# Shaping a nanobody against 3-deoxy-manno-octulosonate cytidylyltransferase

The starting design is a nanobody whose three CDR loops and framework all meet the target enzyme.

Target sequence: MPQAVVVIPARWASKRFPGKVLAPLAGRPLVLHACGIASRARTVRRVIVATDDDRVRHAVEEAGFEAAMTAPDHPSGTDRVAEVARGLEEAIVIGLQADEPFLEPGDLDALASAVAAPGGPRLATLAAPLRGREAWLDPNAVKVAAAADGRALYFSRAPIPYVRRGGLLEQPPAGGPPACARLHVGVYAWRREALLEFAGLPPSPLEKAEGLEQLRALEAGWRVLVLPASGRPMGVDTPEDLERAEREFGRTTGTGPR

Starting nanobody: QVQLQESGGGLVQAGGSLRLSCAVSGITGPVEFYYWYRQAPGKQRELVAIIAKKGVTIYADSAKGRFTISRDNTKNTVYLQMDNLKPEDTAVYYCNAAVSGRNYWGQGTQVTVSS

Modelled complex:
């Protein structure tokens, strides 16, 4: 069984949702859901929250989880994960964002196993079915196109793939996304050395155009494996997303007032 | 059923003080976290302060040095002492209590700070 370290980048600042990682969700601060998920994965030997702010560190440590202070000026969560990974000895690092409270622990195990396999990819991530036309059109929902063997072909904020049906004025078509249109779930398992190499690469043209750092890996010629996410992954970027997440917990737990 | 009741809001002149309270009833377990949030007209709800069960306090930048969160576990009540109030502190203040895997919100109490 492979042994991985989960690193959860969790900075205080968030342009659309200040203090987001400490926002209340289902009885605990948002970041602690990610910690709990990571702790329940069988392949994960350590969980480290990488933060730039003592408020986050204190909240994480009070709950009994490990936190590390990292440089405040990292341009991305992946660069923050790489800072921590530079000091690790484990061969597999999982970057898990603090804003993914519905990820299943078994999905982390699947990612770690895929990267650990002989001849496995340097990088693996997750995708879920798109649930309706709204998600397909939403530029904050990242879509991924993948080959039959799971290799990522492209990631985009646009509603990919183009569906050749009707005229240009009906794109995307009213019938919703095709089954091959998938929602990217922003969790990555890396070989540690590949993560460090990735952090040293300059941002690529498609990465800059889309605002999607994983495109750097595709442009560098890396095979990026896309595995199916289980359950109903849901990210939290705005206060409205937090309200949706709270309703989802109410549906799955069946507790509390209505 | 769980209910949260905020009190202590009102109109105050700039530089003044208010003490908000939020009492939690209808619970069968301890409150793990209390939060204070606020929402000014036309703005998003924003964090003010958090107090954890073990007593760790966390303050948003806007609250540091002026506001103090505290809790009385025997009364299941959280407080927000607000000193040196400014007009930009005008908002509806909401408490939130984390109990038994759920977060519960109060109805809010209006704080208005006149110049």
């Amino acid at each position: 069984m492979p042994q991985a370290v989960v690193v959860i980048p969790a900075r205080w600042a968030s342009k659309r949702f200040p203090g987001k990682v400490l926002a209340p969700l289902a009885g605990r601060p948002l970041v602690l859901h990610a910690c709990g998920i990571a702790s329940r994965a069988r392949t994960v030997r350590r969980v480290i929250v990488a933060t730039d702010d003592d408020r986050v560190r204190h909240a994480v440590e009070e709950a009994g989880f490990e936190a590390a202070m990292t440089a405040p000026d990292h341009p991305s969560g992946t660069d923050r994960v790489a800072e921590v990974a530079r000091g690790l000895e484990e061969a597999i690092v999982i970057g898990l964002q603090a804003d993914e409270p519905f990820l299943e622990p078994g999905d982390l195990d699947a990612l770690a196993s895929a990267v650990a396999a002989p001849g496995g990819p340097r990088l693996a991530t997750l995708a879920a079915p798109l649930r309706g036309r709204e998600a397909w059109l939403d530029p904050n929902a990242v879509k991924v196109a993948a080959a039959a063997d799971g290799r990522a072909l492209y990631f985009s904020r646009a509603p990919i793939p183009y569906v050749r049906r009707g005229g240009l004025l009906e794109q995307p078509p009213a019938g919703g996304p095709p089954a091959c249109a998938r929602l990217h779930v922003g969790v990555y398992a890396w070989r540690r050395e590949a993560l460090l190499e990735f952090a040293g690469l300059p941002p690529s043209p498609l990465e800059k155009a889309e605002g999607l750092e994983q495109l750097r890996a595709l442009e560098a010629g890396w095979r990026v494996l896309v595995l199916p996410a289980s359950g109903r992954p849901m990210g939290v970027d705005t206060p409205e997303d937090l309200e949706r997440a709270e309703r989802e917990f109410g549906r799955t737990t069946g507790t509390g007032p209505r | 059923q769980v209910q949260l009741q905020e009190s202590g809001g009102g109109l105050v002149q700039a530089g003044g003080s208010l003490r908000l309270s939020c009492a939690v009833s209808g619970i069968t377990g301890p409150v793990e976290f209390y939060y204070w949030y606020r929402q000014a007209p036309g703005k998003q709800r924003e964090l003010v302060a958090i107090i954890a069960k073990k007593g760790v306090t966390i303050y948003a930048d806007s609250a540091k040095g002026r506001f103090t969160i505290s809790r009385d576990n025997t009364k299941n009540t959280v407080y927000l002492q607000m000193d040196n109030l400014k007009p930009e502190d005008t908002a509806v203040y909401y408490c939130n209590a984390a109990v038994s895997g759920r977060n519960y919100w109060g109805q809010g109490t209006q704080v208005t700070v006149s110049s």

Numbering is sequential along each chain, not by an antibody scheme. Structures and outcomes are computed, so experiments might show otherwise.

Binder Y35, Y37, N96 and W105 gather around target P24, while binder F33 lies against target R28 and P29. CDR2 runs alongside target L22, R55, A59 and E62, and binder D61 forms a salt bridge with target R55. Each step mutates the current lead, initially this design.

## Step 1: N103Y

Problem: Is N103Y expected to enhance or reduce affinity?

Solution: It is expected to reduce it greatly. In CDR3, N103 rests on target P24 and hydrogen-bonds to the backbone of target L25, A26 and G27. With tyrosine, the binder cannot be placed reliably, perhaps because the ring is too bulky so near that loop.

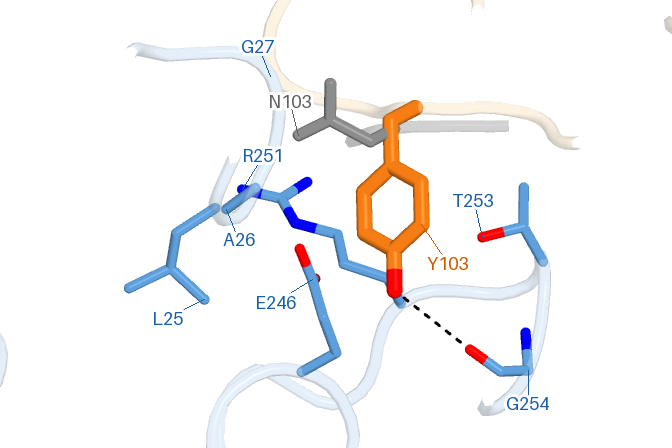
N103Y beside target L25, A26 and G27, with the old side chain gray, the new one orange and target residues blue. The close-ups each come from a single predicted structure, whose polar contacts are dashed; some don't hold up in repeat predictions, and the text doesn't count them.

## Step 2: F33V and G101V

Problem: Does this variant hold the target as well as before?

Solution: No, its predicted hold is far weaker. F33 in CDR1 covers target R28 and P29, while G101 in CDR3 grazes target A26 and G27. The variant has no dependable binding position, and either mutation could be responsible.

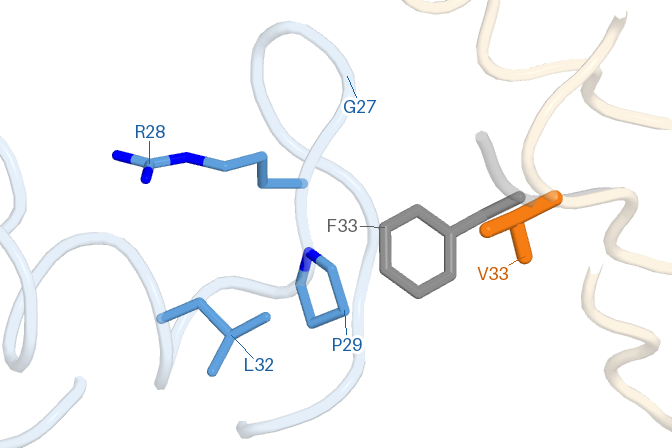
F33V with target G27, R28, P29 and L32.

## Step 3: F33H

Problem: Is the F33H variant at least as good as the current lead?

Solution: No, it is predicted to fall far short. Histidine gives up the packing against target R28 and only brushes target G27 and P29. A smaller, more polar ring probably covers this patch poorly.

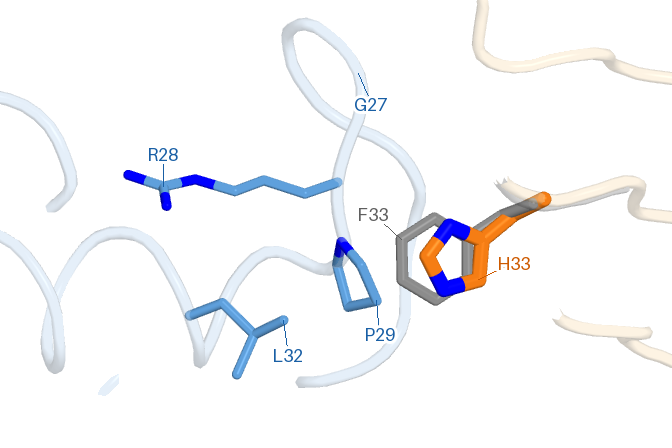
F33H with target G27, R28, P29 and L32.

## Step 4: I50M

Problem: Can the I50M variant out-bind the current lead?

Solution: No, the prediction is roughly a tie, so I50 stays. This CDR2 isoleucine sits against target L22, whereas methionine lightly touches target L22 and P29. Either hydrophobic side chain seems acceptable.

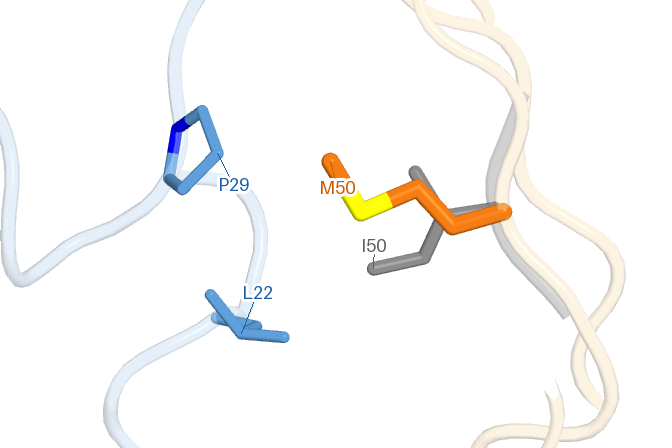
I50M with target L22 and P29.

## Step 5: I58N

Problem: Is I58N favourable for binding?

Solution: No, it is predicted to be highly unfavourable. I58 in CDR2 nestles among target W12, L22, R55 and A59. Asparagine leaves the complex uncertain, plausibly because a polar amide suits this largely hydrophobic hollow badly.

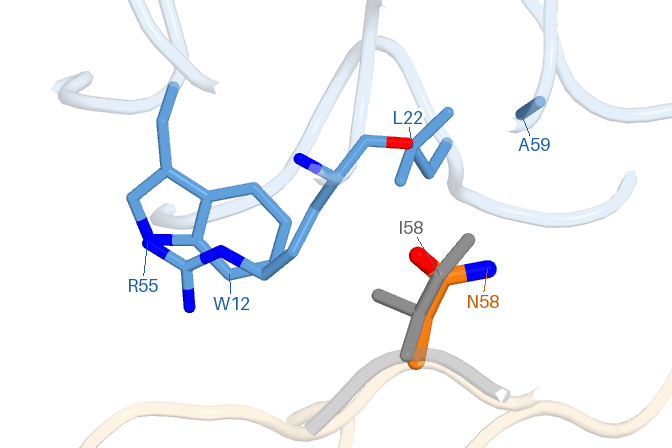
I58N with target W12, L22, R55 and A59.

## Step 6: A52Y

Problem: Where does the A52Y variant rank against the current lead?

Solution: Far below it in predicted binding. A52 in CDR2 just reaches target E62, while tyrosine presses against target A59 and E62. Binder Y35 gains a hydrogen bond to the backbone of target L22, but binder V56 loses target E62. These contacts do not explain so large a drop.

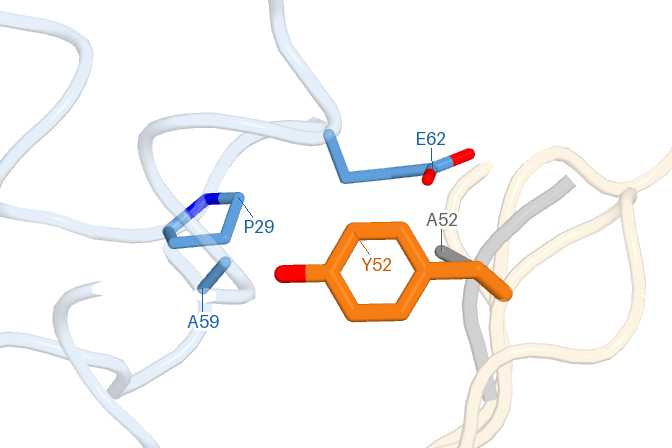
A52Y with target P29, A59 and E62.

## Step 7: Y59W

Problem: Should Y59W raise or lower affinity?

Solution: It is expected to lower it. Both residues at this CDR2 position hydrogen-bond to target R55 through their backbone, so the contacts leave the loss unexplained.

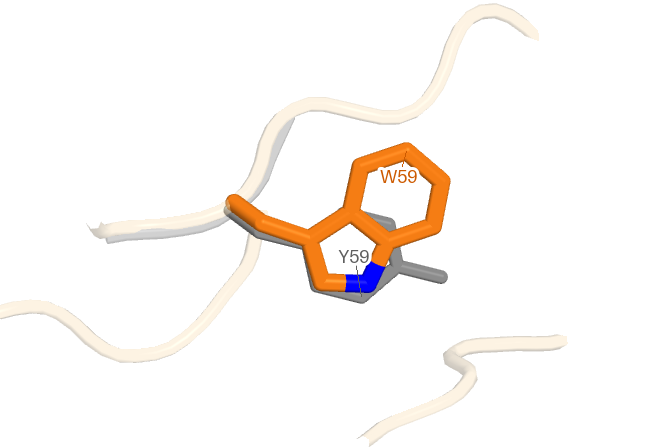
Y59W, with no target residue close enough to be drawn.

## Step 8: G55D and A98K

Problem: Does this variant keep its grip on the target?

Solution: No, the modelled grip is much poorer, and its placement is unreliable. G55 in CDR2 skims target E62, and A98 in CDR3 sits against target G27. Aspartate might repel target E62, or lysine might crowd the loop at target G27, but the effects cannot be separated.

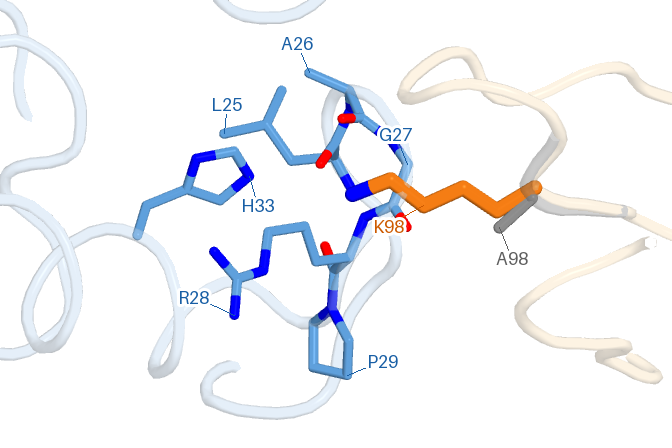
A98K near target A26, G27 and R28, with the variant laid onto the earlier design's pose.

## Step 9: I58H

Problem: Does the I58H variant clear the bar set by the current lead?

Solution: No, it is predicted to miss by a wide margin. No trustworthy arrangement replaces isoleucine's contacts with target W12, L22, R55 and A59. As with asparagine, polarity or a poor shape is the likely cause.

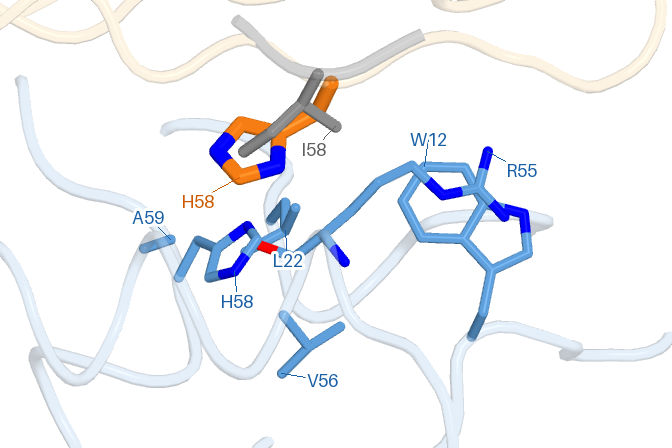
I58H with target W12, L22, R55 and A59.

## Step 10: F33V and G101I

Problem: Can this variant bind better than the current lead?

Solution: No, its computed binding is far worse, with no settled position on the target. It removes the ring over target R28 and P29 and adds bulk near target A26 and G27. Sharing F33V with step 2, it says little about position 101 alone.

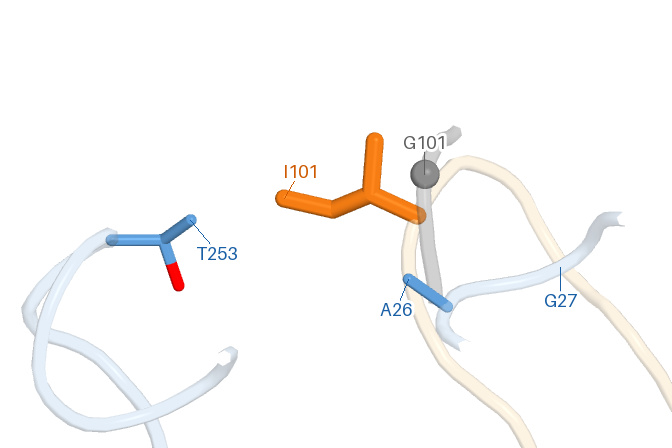
G101I with target A26, G27 and T253.

## Step 11: Y35V

Problem: Is Y35V a helpful change?

Solution: No, it is predicted to be very harmful. Valine at this CDR1 position still meets target P24, but binder Y37 and N96 lose that proline, and binder I58 loses target A59. Binder F33 picks up target P24 and G27, and binder Y37 reaches target F17. The tyrosine ring may keep the surrounding interface aligned.

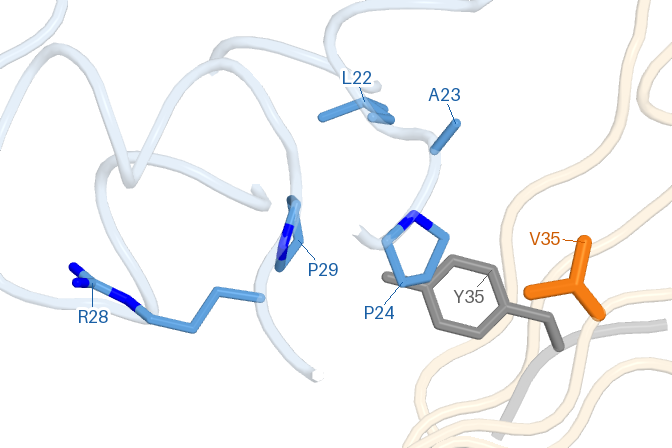
Y35V with target L22, A23 and P24.

## Step 12: N103G

Problem: How does the N103G variant rank against the current lead?

Solution: Above it in predicted binding, so it becomes the current lead. Glycine gives up asparagine's packing and hydrogen bonds, only grazing target A26 and G27. However, binder F33 now reaches target L32, and binder Y35 both contacts target G27 and hydrogen-bonds to its backbone. Removing the side chain may let the surfaces settle together, consistent with tyrosine's result in step 1.

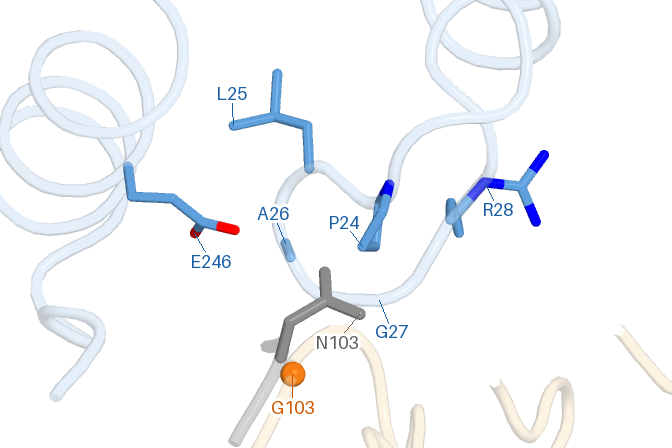
N103G with target P24, L25, A26 and G27.

## Step 13: F33V

Problem: Is F33V alone expected to enhance or reduce affinity?

Solution: It is expected to reduce it sharply. F33 now spans target R28, P29 and L32, and valine, probably too short to do so, leaves the binding position in doubt. This mutation could account for steps 2 and 10 by itself.

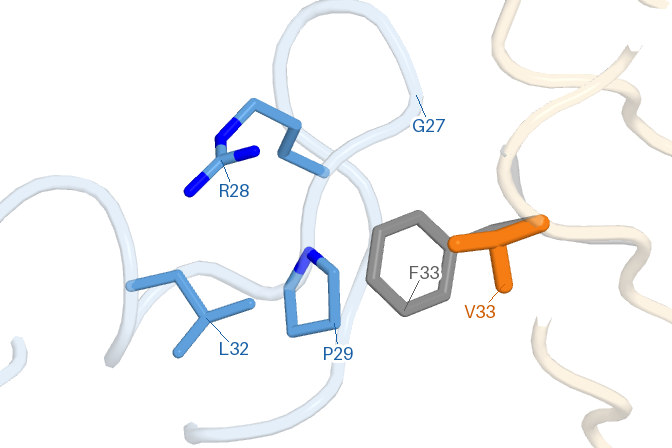
F33V near target R28, P29 and L32, with the variant laid onto the earlier design's pose.

## Step 14: F33Y and A52L

Problem: Does this variant hold on as well as the current lead?

Solution: Yes, it is predicted to hold on better, and both mutations join N103G. Y33 keeps target R28 and P29 but loses target L32. L52 contacts target A59 as well as E62, which alanine already meets in the current lead.

Binder Y35 leaves target G27 to contact target A23 and hydrogen-bond to the backbone of target L22. The backbone of binder K53 gains a hydrogen bond to target E62, while binder V56 loses target H58. Leucine may fit where tyrosine was too bulky, but neither mutation can be credited alone.

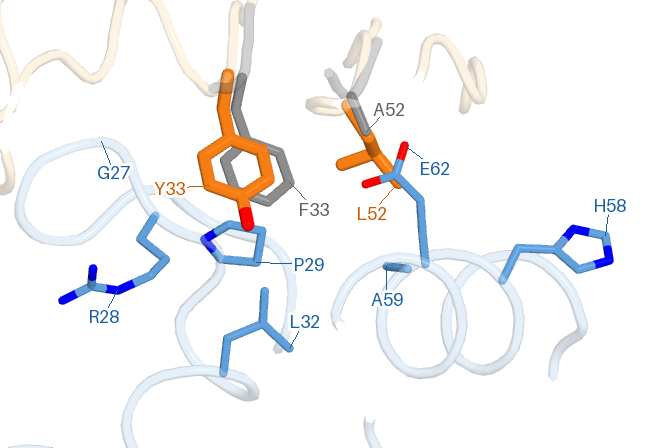
F33Y and A52L with target R28, P29, A59 and E62.

## Step 15: L52K and R102M

Problem: Does this variant at least match the current lead?

Solution: No, its predicted binding is much weaker. K52 forms a salt bridge with target E62 but loses target A59. In CDR3, R102 brushes target A26, whereas methionine meets target T255. Binder Y33 loses target R28, and binder Y35 returns from target L22 and A23 to G27. The salt bridge apparently cannot offset the losses, whichever mutation causes them.

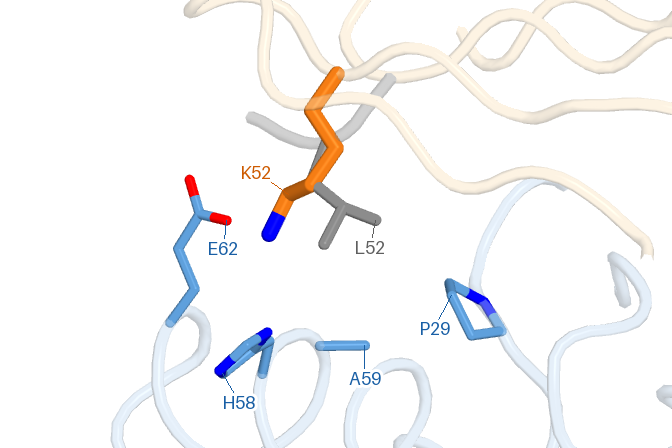
L52K with target P29, H58, A59 and E62.

## Step 16: Y33W and K54Y

Problem: Can this variant out-bind the current lead?

Solution: No, it is predicted to trail far behind, and no reliable complex emerges. Y33 covers target R28 and P29, while K54 in CDR2 lies against target E62 and hydrogen-bonds to it through the backbone. Tryptophan may be oversized, or the positive charge near the glutamate may be missed.

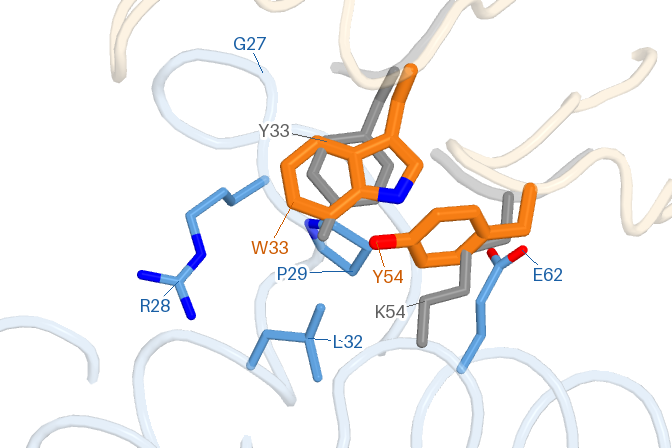
Y33W and K54Y with target R28, P29 and E62.

## What this target wants

The best design comes from step 14 and carries F33Y, A52L and N103G. It is predicted to bind better than the start, with a confidently modelled interface.

Final nanobody: QVQLQESGGGLVQAGGSLRLSCAVSGITGPVEYYYWYRQAPGKQRELVAIILKKGVTIYADSAKGRFTISRDNTKNTVYLQMDNLKPEDTAVYYCNAAVSGRGYWGQGTQVTVSS

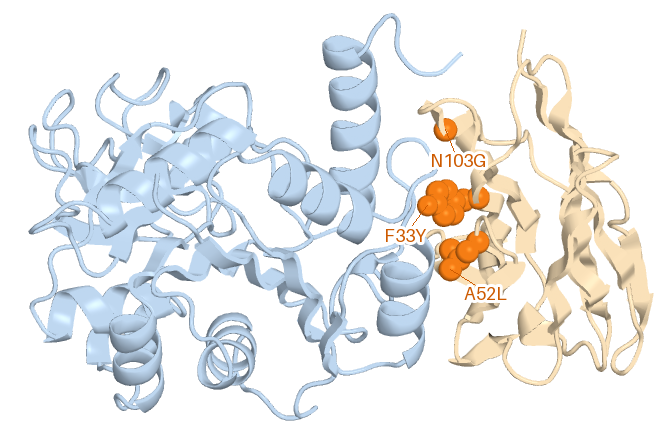
The final complex, with the target pale blue, the binder pale orange and side chains that differ from the start as orange spheres.

The predictions favor phenylalanine or tyrosine at binder position 33, over target R28 and P29, and tyrosine at 35, against target P24. They favor glycine at 103, whose backbone hydrogen-bonds to that of target A26 in the final design.

In CDR2, they favor isoleucine at 58 and accept isoleucine or methionine at 50, both positions facing target L22. Leucine at 52 suits target A59 and E62, at least alongside Y33. Binder Y59 is worth keeping, and the backbones of binder K53 and K54 supply hydrogen bonds to target E62.

They disfavor valine or histidine at 33, valine at 35, asparagine or histidine at 58, tryptophan at 59, and tyrosine at 52 or 103. Mutations tried only in pairs remain individually unresolved.